# Editing a nanobody against a SnoaL-like protein

The starting design was a 126-residue nanobody (VHH) that could not be placed with confidence on its target, a SnoaL-like domain-containing protein from Micrococcaceae. All structures and binding effects here were computed rather than measured, and they may be mistaken.

Target: MTAETTTAARGVDADVEAIRRLTHEYSWAVDNARLDDIVALFAEDAEWDVTAFGMEVVRGTEAIRAFYTGLIENTTHRCHLALNHRIDVDGDTAAATVYIHAFVTTGDGRRDESLGYYADSYVRTSQGWKFQRRAAYPLLPAPPAPV

Starting design: EVQLLESGGGLVQAGDSLRLSCAASGRTDGISLMGWFRQAPGKEREFVAAINWILGWKYYADSVKGRFTISRDNAKNTVYLQMNSLKPEDTAIYYCAANAGRFSVLPSREGIYDYWGQGTQVTVSS

Folding the sequences together gives this model.
Amino acid sequence: MTAETTTAARGVDADVEAIRRLTHEYSWAVDNARLDDIVALFAEDAEWDVTAFGMEVVRGTEAIRAFYTGLIENTTHRCHLALNHRIDVDGDTAAATVYIHAFVTTGDGRRDESLGYYADSYVRTSQGWKFQRRAAYPLLPAPPAPV
Amino acid sequence: EVQLLESGGGLVQAGDSLRLSCAASGRTDGISLMGWFRQAPGKEREFVAAINWILGWKYYADSVKGRFTISRDNAKNTVYLQMNSLKPEDTAIYYCAANAGRFSVLPSREGIYDYWGQGTQVTVSS
Repeated sequence: MTAETTTAARGVDADVEAIRRLTHEYSWAVDNARLDDIVALFAEDAEWDVTAFGMEVVRGTEAIRAFYTGLIENTTHRCHLALNHRIDVDGDTAAATVYIHAFVTTGDGRRDESLGYYADSYVRTSQGWKFQRRAAYPLLPAPPAPV
Repeated sequence: EVQLLESGGGLVQAGDSLRLSCAASGRTDGISLMGWFRQAPGKEREFVAAINWILGWKYYADSVKGRFTISRDNAKNTVYLQMNSLKPEDTAIYYCAANAGRFSVLPSREGIYDYWGQGTQVTVSS
């Protein structure tokens, strides 16, 4: 049936736009310290994988909330620029690579900048698309090992 | 094996300040998180504050936010708890605790801490 194929193709375009918007909502919510909004963007069993930065994987709603509570309480200014999206939708799941350019000012006034990318997976829920997993990777050389 | 030694406790009056210290010794190269818990008479031990070694992030229980400050010195093996505007309700034995290995983002949970000090008494009189 051609109608079913046409509906699927139009659904994919709408899904790509919804996912791009989801990643922009993440940046906005994080930058503006909207903790409940941040957490709502993740599925209940989602993973926030920060192991490339020496931390354990952050699993589930409670741990994700704790991570962003830590970020918000330990920074005074945040700016996350999500760019160069490559989004692939497959039915009710999707994946993306997203460049991230982020700036923070820490509580002691130090300015930090990072340039990296996210490797994302997403799931469609009754409330819309949500992060199922987000993994962060640096694009700059790794910092020197601690001595 | 890591050993933790608290110091700085004592008897003070409400409104006073105290600074607690916790020095870590032994195999300290794996410490990723150090923090403070306290236990008042007849109560369960509760989280007070923590600082992680990887991000430099500081965490506080709601009951002490704005009054207590956790910090570490340049040596990396010592943490401090500056306690200002002390109240009688802050009376407790204060324990230092440390986690070795990968950092956990839930520092308020006792079960993530591998090493504990013997505690130092803080008494705040009205």

Each variant was built on the incumbent, the best design so far. Numbering runs sequentially along each chain, not by an antibody scheme, and residues are the binder's unless marked as the target's.

## The CDR3 and CDR2 loops

The predicted consequence of V105->H was weakened binding. This CDR3 edit replaced a small hydrophobic side chain with a larger, polar ring. Neither design had a reliable pose, so contacts could not explain the loss.

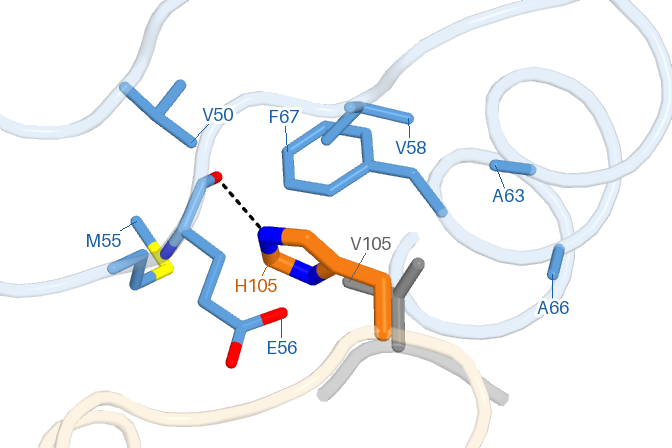
V105->H near target M55, V58, A63, A66 and F67, with the old side chain gray, the new one orange and target residues blue. Only one of the repeated predictions is pictured each time, with dashes for its possible hydrogen bonds; the description keeps to bonds found in a majority of the models.

Variant L55->G, modelled against the target, showed a loss in affinity. Glycine removed a hydrophobic side chain from CDR2 and may have loosened the loop, but the binder's placement was uncertain both before and after.

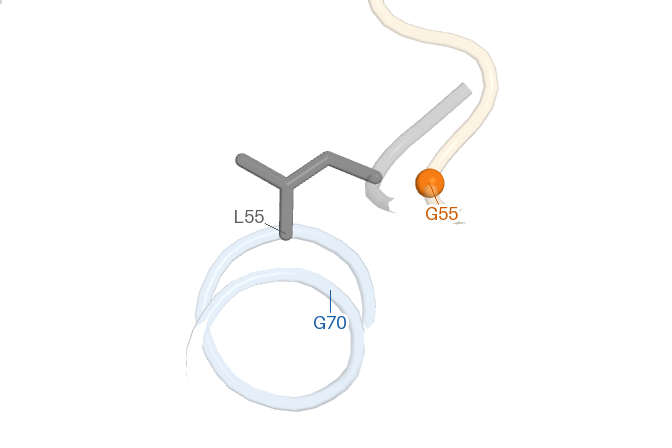
L55->G near target G70, with the old binder laid onto the new pose.

For the S104->L variant, binding was expected to be weaker than the incumbent's. A small hydroxyl-bearing residue in CDR3 became a greasy one, and no dependable pose emerged to show what either touched.

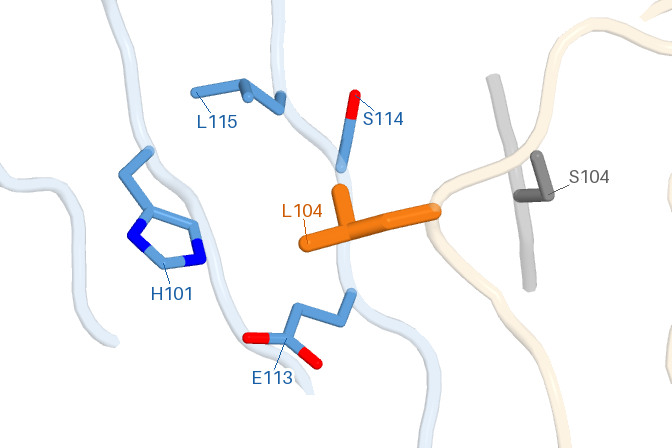
S104->L near target H101, E113, S114 and L115, with the old binder laid onto the new pose.

Judged against the incumbent, R102->P diminished predicted binding. Proline took a positive charge out of CDR3 and restricted its backbone. With the pose unresolved, there was no telling which mattered.

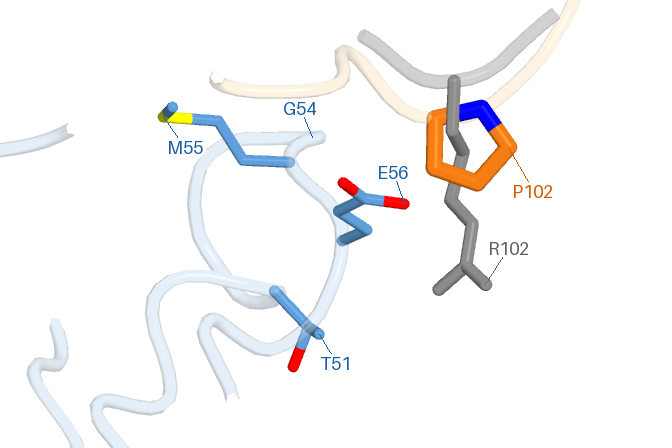
R102->P near target T51, G54, M55 and E56.

With S104->Y, computed binding weakened. Tyrosine kept a hydroxyl but added an aromatic ring. Both larger replacements for this serine had now fared worse, perhaps because bulk was unwelcome, though there were still no trustworthy contacts to support that.

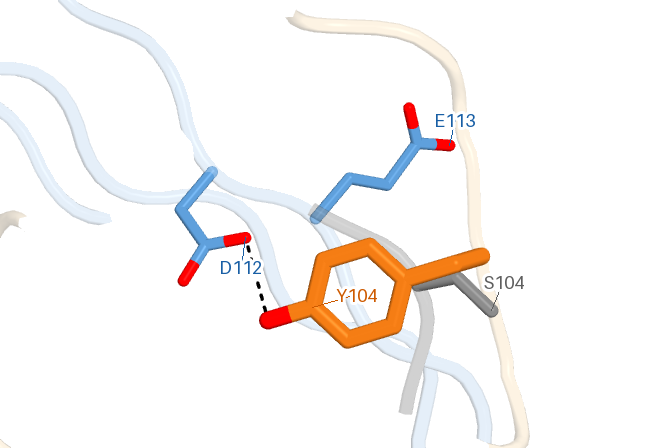
S104->Y near target D112 and E113, with the old binder laid onto the new pose.

The predicted consequence of G56->R was strengthened binding, and this variant became the incumbent. The binder now had a credible pose, in which the new CDR2 arginine lay against target R110. Neighbouring positive charges normally repel, so any benefit may have come from packing the long side chain or from replacing a flexible glycine.

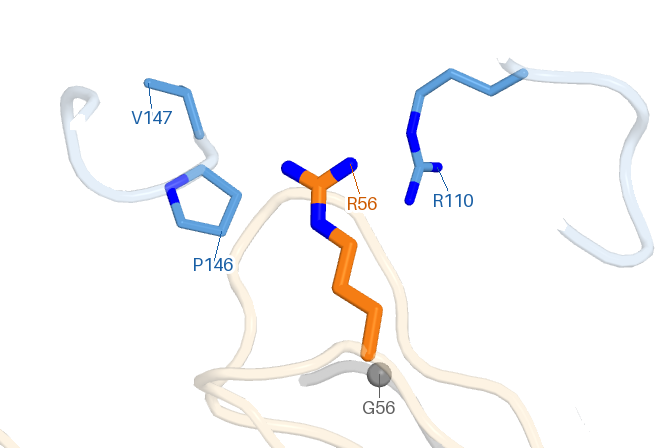
G56->R near target R110, P146 and V147.

## CDR3 along the target's helix and loop

Variant L106->Y showed a large gain in modelled affinity and was carried forward. Leucine had only grazed target A66. Tyrosine packed against target A63 and A66 and hydrogen-bonded to the backbone of the former. These small helical residues plausibly left room for a flat ring with a polar tip. Nearby, V105 shifted from target V58 to A66, while R102 lost its hydrogen bonds to the backbones of target T51 and M55.

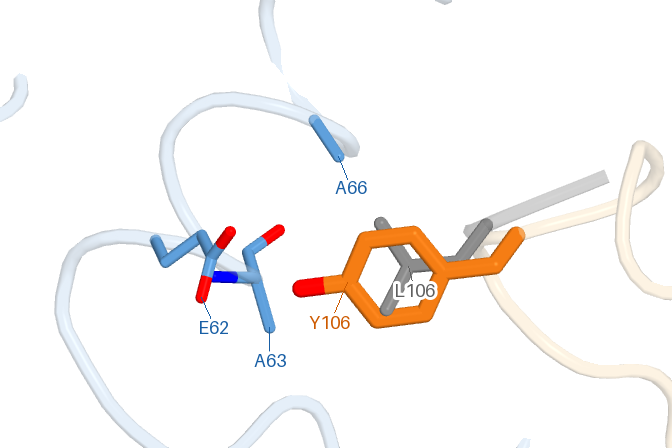
L106->Y near target E62, A63 and A66.

For the F103->A variant, binding was expected to be stronger than the incumbent's, and the edit was kept. Alanine gave up the ring's packing against target G54 and M55 but retained the backbone-to-backbone hydrogen bonds with target G54 and E56. This suggested that the position worked mainly through its backbone, and that a small side chain fitted more easily beside the target's loop.

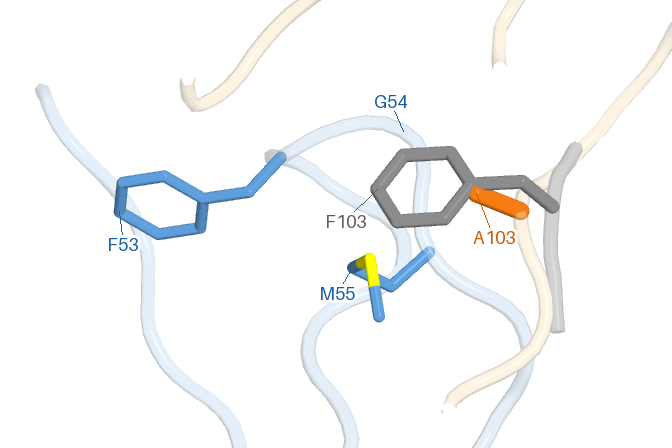
F103->A near target F53, G54 and M55.

Judged against this incumbent, R102->P left predicted binding about the same and was not adopted. Arginine had rested against target T51, G54, M55 and E56, whereas proline reached only the last of these. The wider contact apparently added little. The same edit had been unfavorable in the starting design, a sign that its effect depended on the surrounding sequence.

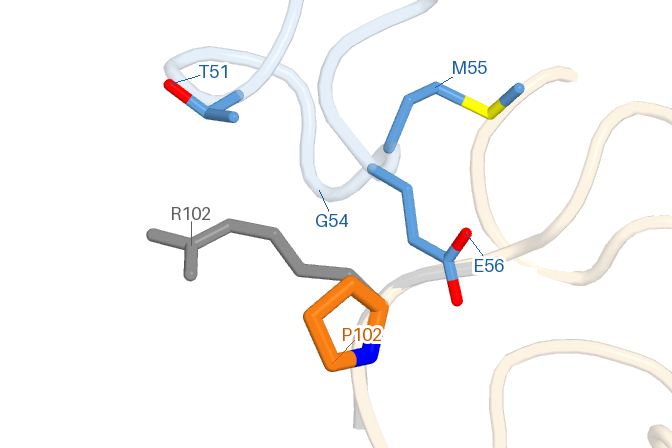
R102->P beside target T51, G54, M55 and E56.

## Across the face of the binding loops

With S32->T + W57->H + A103->I + V105->D, computed binding weakened sharply and the pose became uncertain. W57 in CDR2 had covered target F67, G70, L71 and N74, while V105 had sat against target A63, A66 and F67. A smaller ring and a negative charge probably suited this largely nonpolar helix face poorly. Isoleucine also added branching where A103 had paired with the target's backbone, while S32 in CDR1 had made no lasting contact. No single edit could be blamed.

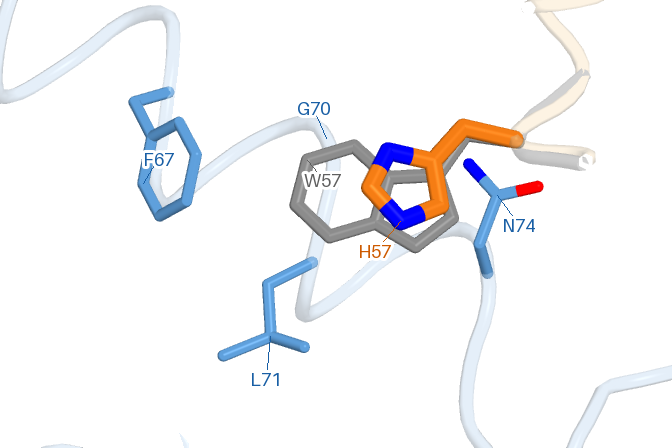
W57->H near target F67, G70, L71 and N74, with the variant laid onto the earlier design's pose.

The predicted consequence of L55->F + A103->F + Y106->L + G111->D was greatly weakened binding. Two of these edits reversed earlier gains, which likely contributed. L106 touched target A66 but lost the packing and hydrogen bond at target A63, and F103 met target M55 but lost the backbone bond to target G54. F55 added target F53 to the existing contact with target M55, and R102 regained its bond to target T51, yet neither made up the difference. Position 111 in CDR3 had no steady contact in either form.

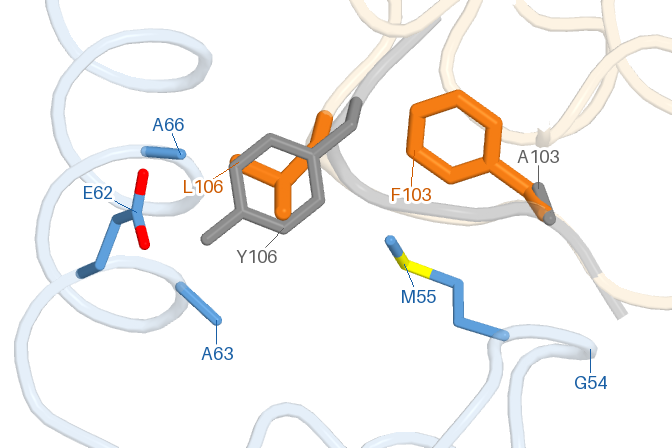
A103->F + Y106->L near target G54, M55, E62, A63 and A66.

Variant R56->N + R102->I + S104->H + Y106->M showed a large loss in modelled affinity. N56 left target R110 and only brushed target N74, while I102 kept just target M55 and E56. M106 lay against target E62 and A63 without tyrosine's hydrogen bond. I54 lost target G54, and V105 traded target A63 and A66 for V58.

There were also new contacts on the target's loop. H104 packed against and hydrogen-bonded to target E56, which serine had scarcely reached, the V105 backbone bonded to the same residue, and A103 met target M55. These additions may have been poor compensation for a looser hold on the helix, although the edits' effects could not be separated.

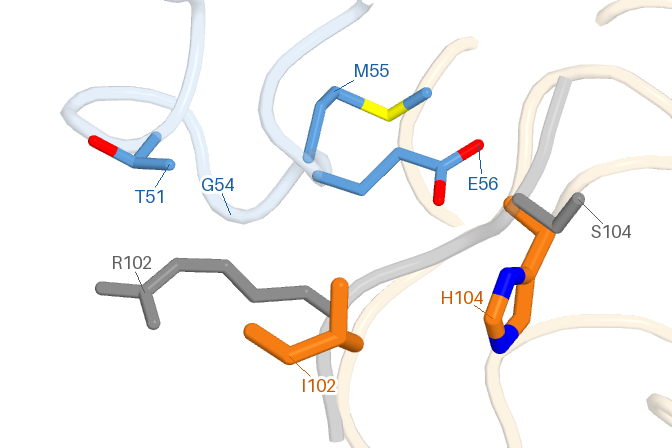
R102->I + S104->H near target T51, G54, M55 and E56.

For the N52->K variant, binding was expected to be far weaker than the incumbent's. This CDR2 asparagine had made only glancing contact with target M55, yet lysine left the binder without a reliable pose. So slight a contact did not explain the loss. A long, charged side chain may have crowded the interface or disturbed the shape of CDR2.

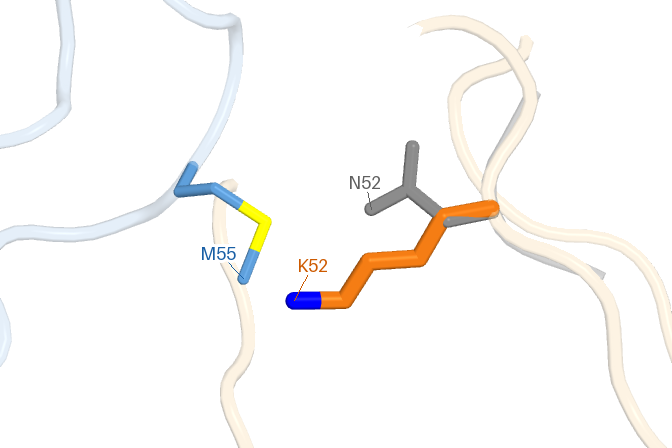
N52->K near target M55, with the variant laid onto the earlier design's pose.

Judged against the incumbent, S32->M + L55->I + W57->Y + V105->L greatly diminished predicted binding, and the binder could no longer be placed with confidence. S32 had lacked a steady partner, but L55 had packed against target M55, and W57 and V105 against the helix around target F67. Those three edits were chemically conservative, which suggested that shape mattered as well as hydrophobicity, without revealing which edit was costly.

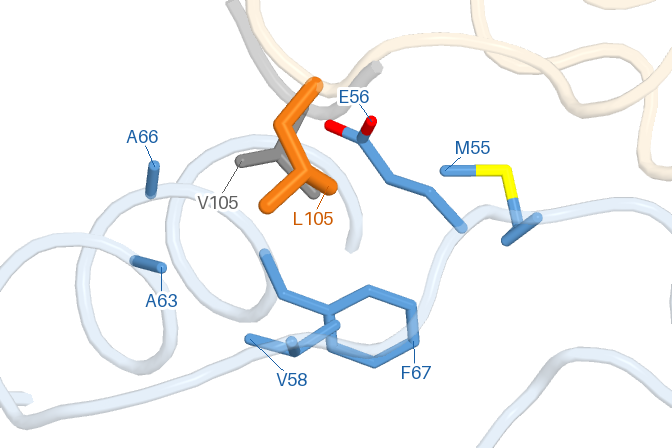
V105->L near target M55, V58, A63, A66 and F67.

With W53->L + N99->K + A100->V + R102->P, computed binding improved, and all four edits were kept. N99 in CDR3 had made no persistent contact, whereas K99 formed a salt bridge with target E56. P102 lay against target M55 and E56, giving up target T51 and G54. Positions 53 and 100 had no steady contact before or after. Elsewhere, R56 gained packing against target R110, and A103 against target M55. The new charge pair was a plausible contributor, but no variant isolated it.

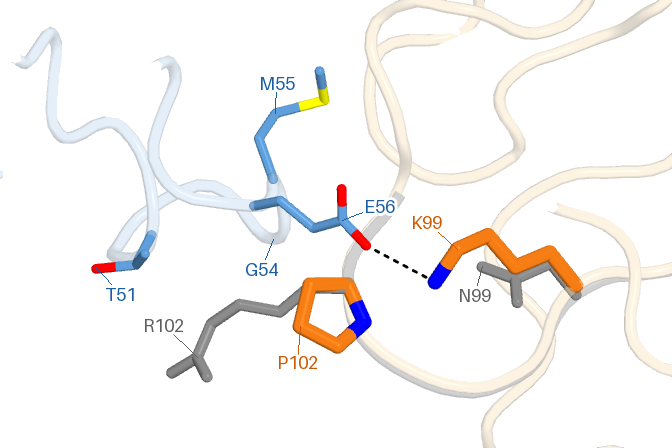
N99->K + R102->P near target T51, G54, M55 and E56.

## The assembled interface

That variant was the best overall, carrying W53->L + G56->R + N99->K + A100->V + R102->P + F103->A + L106->Y. It had a confidently modelled interface and was predicted to bind far better than the starting design.

Final design: EVQLLESGGGLVQAGDSLRLSCAASGRTDGISLMGWFRQAPGKEREFVAAINLILRWKYYADSVKGRFTISRDNAKNTVYLQMNSLKPEDTAIYYCAAKVGPASVYPSREGIYDYWGQGTQVTVSS

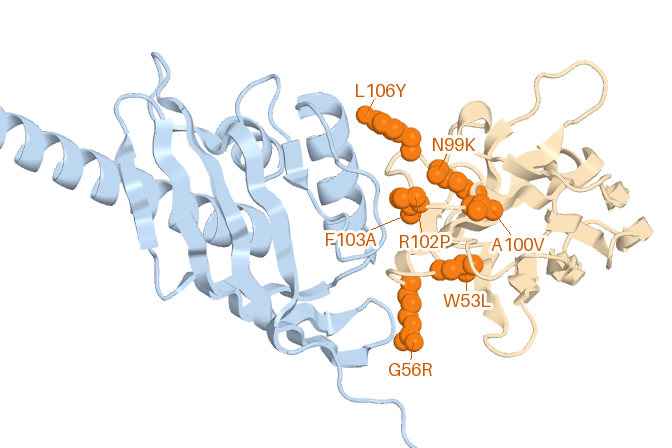
The whole final complex, with the target pale blue, the binder pale orange and side chains that differ from the start as orange spheres.

On the target's helix, the predictions favored closely fitting, mostly nonpolar side chains: tryptophan at binder position 57, compact valine at 105, and tyrosine at 106 for both packing and a hydrogen bond. The K58 backbone bonded to target N74, and R109 formed a salt bridge with target E62, though neither position was edited.

Along the target's loop, they favored a small residue at 103 whose backbone paired with target G54 and E56, supported by nonpolar packing from I54, L55 and P102. The best design also set a positive K99 opposite target E56. At binder position 56, arginine was preferred to glycine despite nearby target R110.

The predictions argued against lysine at 52 and against combinations that reshaped W57 and V105 or removed Y106, even when new contacts appeared elsewhere.